The target is a plasmid stabilization protein from Pseudomonadota, or possibly one domain of it. Its binding site is a helical surface where hydrophobic side chains lie between acidic and basic ones.

Target sequence: MRLVQWSNDALDDLEKQIVHIAMDNATAARQVAKRIRETGDALKEFATGRPGRVSGTYEKSVNRLPYIIVYALNDGDTVLTILRVVHTARNWPEDDWPER

Starting antibody Fv: VH: QVQLLESGGKLVKPGGSLRLSCAASGFNFLLYLMIWIRQAPGKGLEWISYIWSRTEATIYADSLMGRFTISRDNAKNSLYLQMNSLRTEDTAVYYCARRIPDFFSPITDDTMKIHWGQGTLVTVSS VL: DIVMTQSPLSLPVTPGEPASISCRSSQSLLDSDGDNMLEWYLQKPGQSPQLLIYLASNRFSGVPDRFSGSGSGTDFTLKISRVEAEDAGVYYCMQSYENKRTFGGGTKVEIK

Heavy and light chain residues carry the prefixes H: and L:, target residues have no prefix, and numbering is sequential along each chain. All structures and binding outcomes here are predictions, with no affinity measurements behind them.

In the starting design, which is the initial running best, CDR-H2 grips Glu15 through hydrogen bonds from H:Ser53, H:Arg54 and H:Thr55, while H:Trp52 lies against Glu15, Ile18 and Val19. In CDR-H3, H:Phe103 and H:Phe104 cover a patch that includes Leu14, Ile18 and Ala33. The light chain meets Arg30, Gln31 and Lys34.

The first variant, H:Arg54 to Leu with L:Asp33 to Asn, is strongly disfavored by the calculation. In the running best, H:Arg54 pairs with Asp12 and rests on Leu11 and Glu15, while L:Asp33 pairs with Lys34 and hydrogen-bonds to Gln31. The variant has no reliable pose, plausibly because neither neutral replacement can keep its salt bridge.

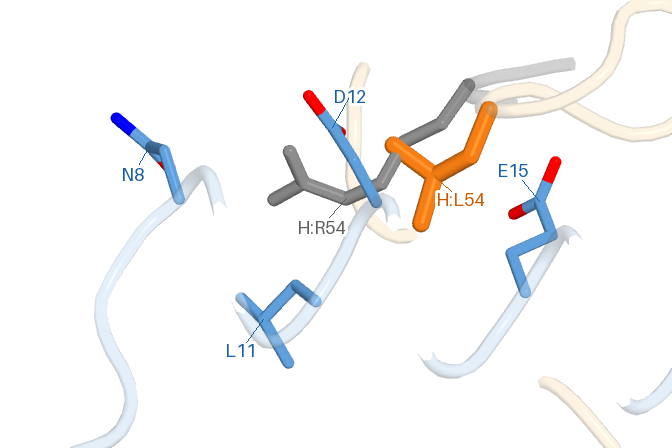
H:Arg54 to Leu, overlaid on the earlier pose near Asn8, Leu11, Asp12 and Glu15, with the old side chain gray, the new one orange and target residues blue. Throughout, dashed lines are the polar contacts of just the one model drawn; some don't hold up in repeat predictions, and the text doesn't count them.

Mutating L:Asp31 to Gln and L:Asp33 to His is predicted to be harmless. The salt bridges to Arg30 and Lys34 go; the glutamine lies against Thr27 and the histidine only grazes Gln31. H:Asp102 now pairs with Arg30 and H:Arg54 bonds to Asn8, which may compensate, although L:Arg101 brings a like charge near Arg30. The starting design is retained.

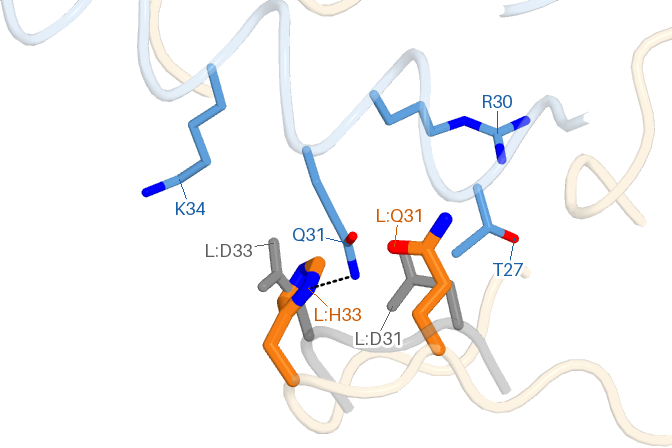
L:Asp31 to Gln and L:Asp33 to His, with Thr27, Arg30, Gln31 and Lys34.

With H:Thr55 to Asp and L:Met37 to Leu, the variant scores far below the running best. The threonine bonded to Glu15 through both backbone and side chain and leaned on Lys16, while the methionine lay against Arg30. No dependable pose remains. A carboxylate beside Glu15 would probably be repelled, but the leucine may contribute too.

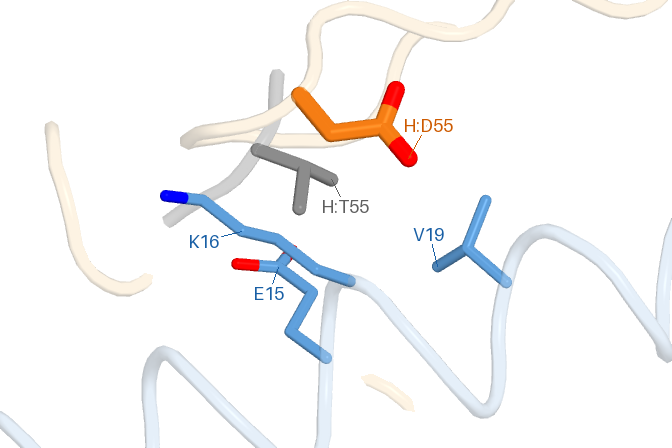
H:Thr55 to Asp, with Glu15, Lys16 and Val19.

H:Arg54 to Ser together with H:Thr55 to Ile is predicted to be very harmful. The model cannot place this variant with confidence. Serine lacks the reach and charge to pair with Asp12, and isoleucine has no hydroxyl for Glu15, so the pair probably weakens two neighboring anchors at once.

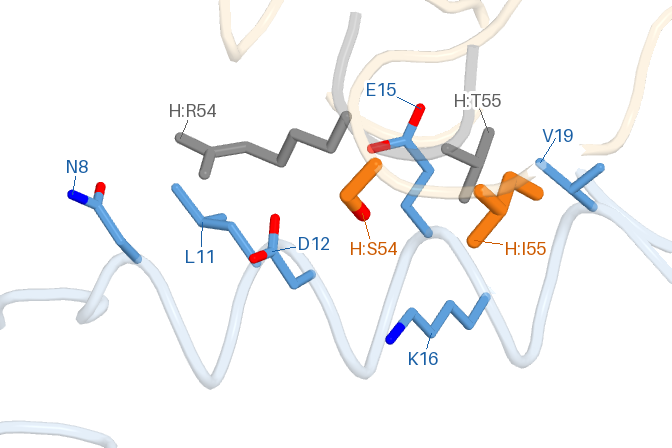
H:Arg54 to Ser and H:Thr55 to Ile, with Asn8, Leu11, Asp12, Glu15, Lys16 and Val19.

The variant carrying H:Pro106 to Arg and L:Asp33 to Ala is predicted to bind more weakly. Where proline only brushed Arg37, arginine sets a second positive charge beside it. The alanine touches Lys34 but forms neither the salt bridge nor the bond to Gln31. H:Ala57 also leaves Val19, and H:Phe103 leaves Arg30. Since L:Asp33 was replaced without penalty in an earlier pair, charge repulsion is a reasonable suspect.

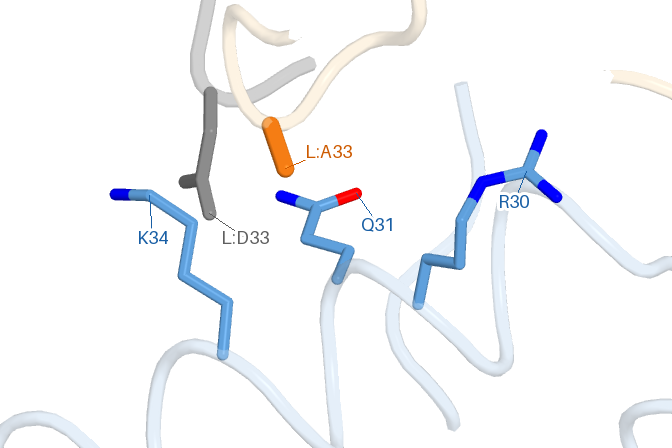
L:Asp33 to Ala near Arg30, Gln31 and Lys34, with the old binder overlaid on the new pose.

L:Asp31 to Glu with L:Tyr97 to Phe leaves the modelled interface about as good as before. The longer acid keeps the salt bridge to Arg30 and adds packing, and the bond from L:97 to Arg30 survives because it uses the backbone. H:Arg54 gains a bond to Asn8 as L:Asp33 loses one to Gln31. Neither mutation is kept.

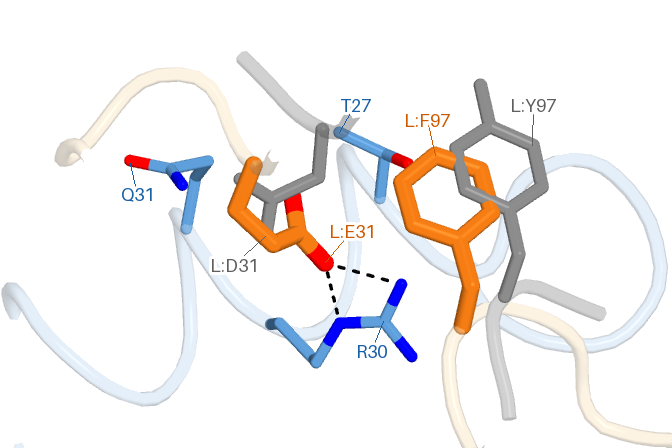
L:Asp31 to Glu and L:Tyr97 to Phe, with Thr27, Arg30 and Gln31.

The combination of H:Ser105 to Thr and L:Arg101 to Tyr is favored by the calculation and becomes the running best. H:105 only skims Arg37 in either form, L:101 has no lasting target contact, and H:Ala57 loses its packing on Val19. The contacts do not explain the gain, though removing a positive charge from the vicinity of Arg30 might help.

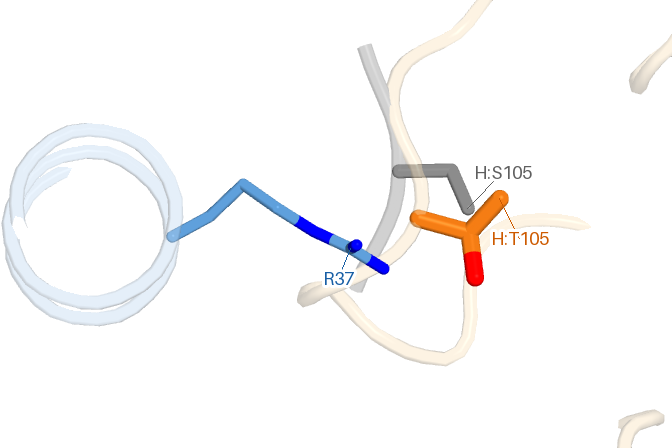
H:Ser105 to Thr, with Arg37.

H:Glu56 to Leu plus H:Thr105 to Ala scores above this new running best, and both mutations are carried forward. The positions remain in marginal contact with Glu15 and Arg37, respectively. Losing an acid near Glu15 could ease repulsion, but no new contact supports that inference.

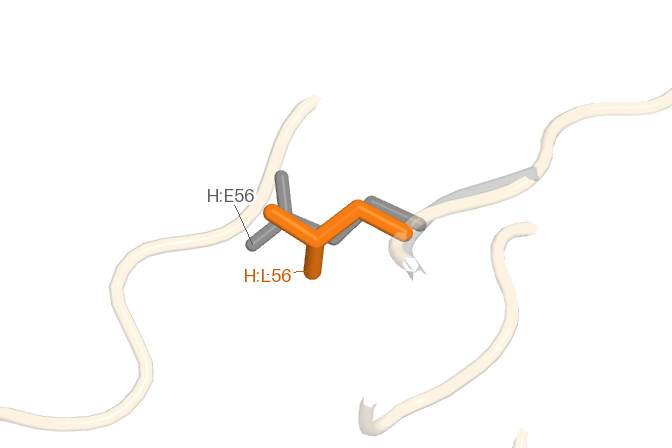
H:Glu56 to Leu, with no target residue close enough to be drawn.

When H:Asp102 and L:Asp31 are both mutated to Ser, the modelled interface deteriorates. H:Asp102 lay against Arg30, and L:Asp31 formed a salt bridge with it and a hydrogen bond to Thr27. The heavy chain serine now only grazes Arg37 and the light chain serine has no stable contact, although H:Phe104 gains packing on Glu15. Arg30 appears to need at least one acidic partner nearby.

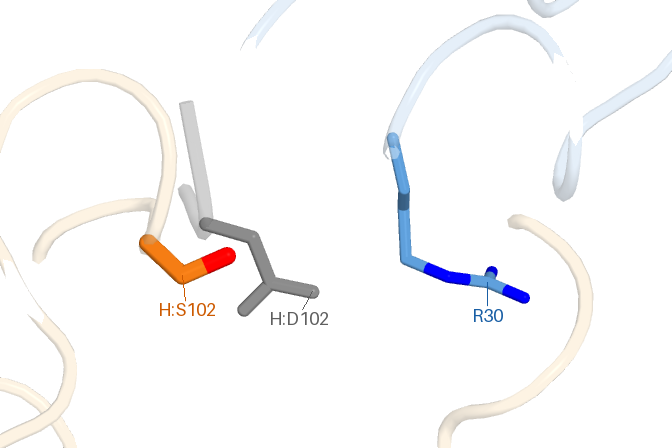
H:Asp102 to Ser, with Arg30.

For H:Arg54 to Asp with L:Asp33 to Ser, predicted binding is far weaker. In the running best, the arginine reaches Asn8 as well as Leu11, Asp12 and Glu15, and L:Asp33 pairs with Lys34. The variant yields no trustworthy pose. It removes the charges behind both salt bridges and would place an acid against two acidic target residues.

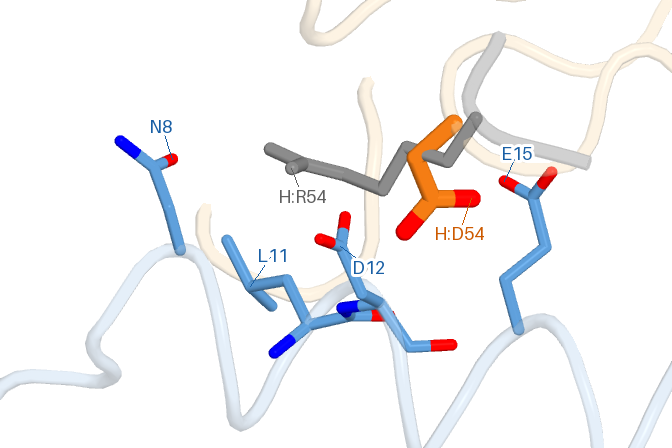
H:Arg54 to Asp, overlaid on the earlier pose near Asn8, Leu11, Asp12 and Glu15.

L:Leu30 to Val with L:Asn99 to Leu scores level with the running best and is not adopted. L:30 makes no persistent contact either way. At L:99, a hydrogen bond to the Ala22 backbone gives way to packing on Ala22 and Met23, apparently an even trade. H:Asp102 gains a salt bridge to Arg30, and H:Phe103 exchanges Leu14, Glu15 and Ala33 for Ala22 and Ala29.

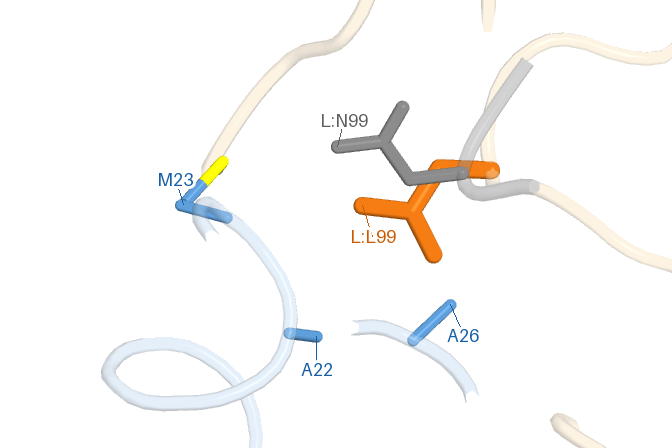
L:Asn99 to Leu, with Ala22, Met23 and Ala26.

The pairing of H:Thr55 to Ser and L:Glu98 to Asp is disfavored by the calculation. Serine preserves the hydrogen bonds to Glu15 but loses the packing on Lys16, while either acid at L:98 just brushes Ala26. New contacts from H:Trp52 to Ala22 and H:Asp102 to Arg30 do not make up the difference. The threonine methyl may therefore matter alongside its hydroxyl, though its effect is not isolated.

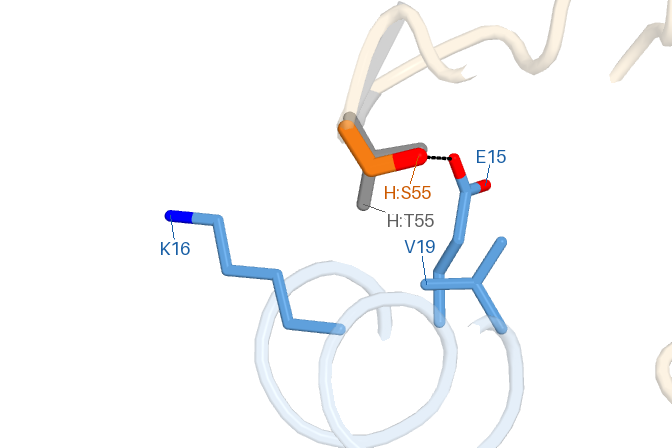
H:Thr55 to Ser, with Glu15, Lys16 and Val19.

Introducing H:Thr58 to Asn and L:Ser96 to Glu is predicted to be harmful. Both positions stay at the fringe, near Met23 and Arg30 respectively, and the new acid forms no salt bridge. L:Asn99 loses its bond to the Ala22 backbone, which hints at a shift in CDR-L3, but the cause is unclear.

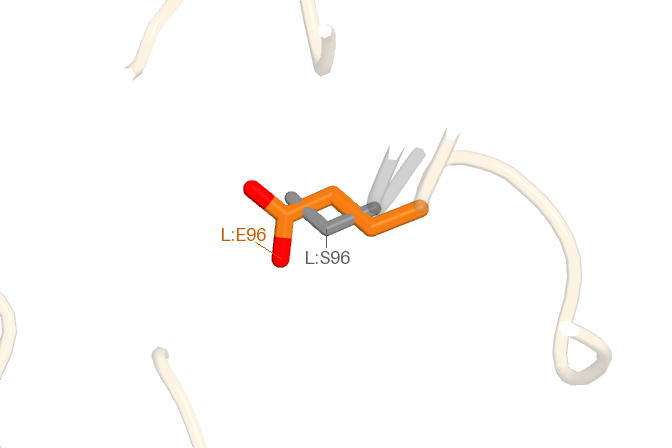
L:Ser96 to Glu, with no target residue close enough to be drawn.

A variant with H:Arg54 to Phe and H:Thr55 to Val scores far below the running best. Its pose is too uncertain to read contacts from. Valine has the shape of threonine without the hydroxyl, and phenylalanine offers bulk without charge, suggesting that hydrophobic packing cannot replace the polar bonds to Asn8, Asp12 and Glu15.

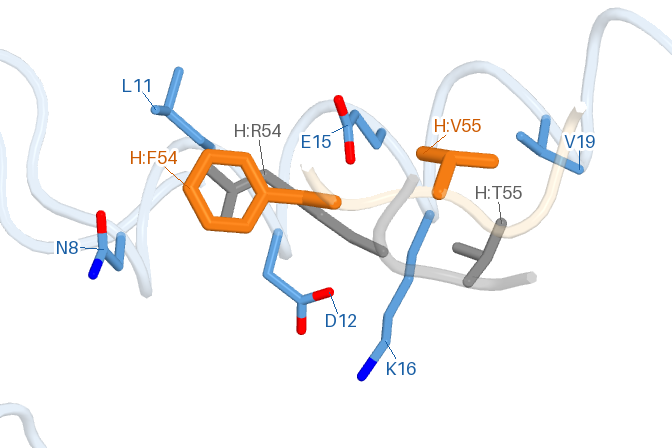
H:Arg54 to Phe and H:Thr55 to Val, with Asn8, Leu11, Asp12, Glu15, Lys16 and Val19.

With H:Pro101 to Ser and L:Glu98 to Gly, the modelled interface improves, and this variant becomes the running best. H:101 has no regular target contact before or after, and L:98 stays at the edge of Ala26. However, L:Asp33 regains its bond to Gln31, and the L:Ser96 backbone now bonds to Arg30. More flexible loops may allow this closer fit, although neither mutation can be credited alone.

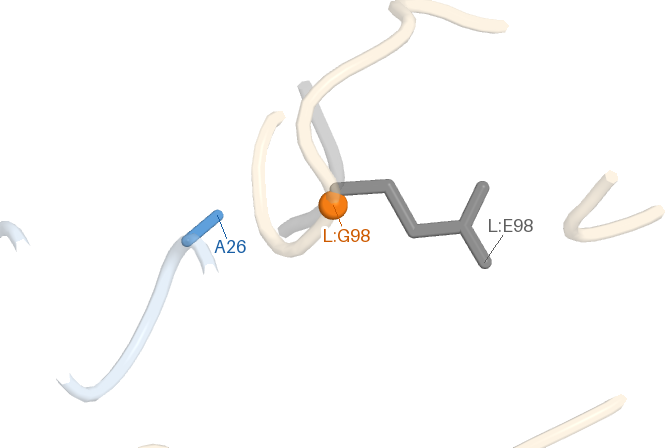
L:Glu98 to Gly, with Ala26.

This last variant is the best overall, with a confidently modelled interface and much tighter predicted binding than the starting design. It differs from the start by H:Glu56 to Leu, H:Pro101 to Ser, H:Ser105 to Ala, L:Glu98 to Gly and L:Arg101 to Tyr.

Final design: VH: QVQLLESGGKLVKPGGSLRLSCAASGFNFLLYLMIWIRQAPGKGLEWISYIWSRTLATIYADSLMGRFTISRDNAKNSLYLQMNSLRTEDTAVYYCARRISDFFAPITDDTMKIHWGQGTLVTVSS VL: DIVMTQSPLSLPVTPGEPASISCRSSQSLLDSDGDNMLEWYLQKPGQSPQLLIYLASNRFSGVPDRFSGSGSGTDFTLKISRVEAEDAGVYYCMQSYGNKYTFGGGTKVEIK

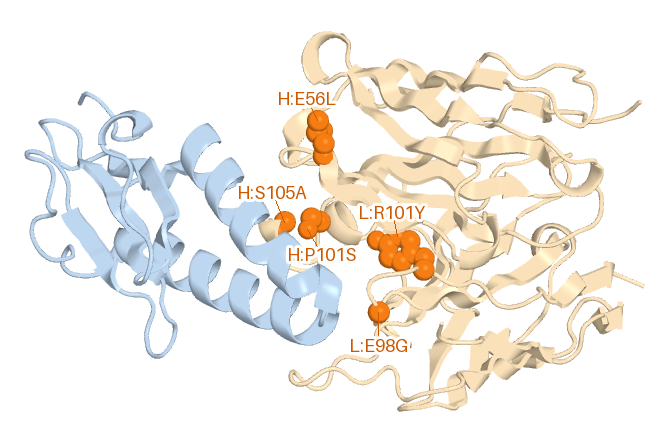
The final complex, with the target pale blue, the binder pale orange and side chains that differ from the start as orange spheres.

The predictions favor a long, positive side chain at H:54 to span Asn8, Leu11, Asp12 and Glu15, and hydroxyls for Glu15 at H:53 and H:55, with threonine preferred at the latter. Every variant replacing H:Arg54 fares far worse, although each carries a second mutation. Aromatics at H:52, H:103 and H:104 cover Leu14, Ile18, Val19 and Ala33, and H:Ile59 covers Met23, but these positions are never varied.

On the basic side, the predictions favor an acid near Arg30, from H:102 or L:31, alongside L:Met37 and backbone bonds from L:96 and L:97. L:Asp33 suits Gln31 and Lys34 but appears replaceable in some settings, and L:99 accepts either asparagine or leucine. The modelled gains all come from uncharged replacements at the margins of an intact core. The features to avoid are acidic or purely hydrophobic side chains at H:54 and H:55, a positive charge beside Arg37, and the loss of both acids around Arg30.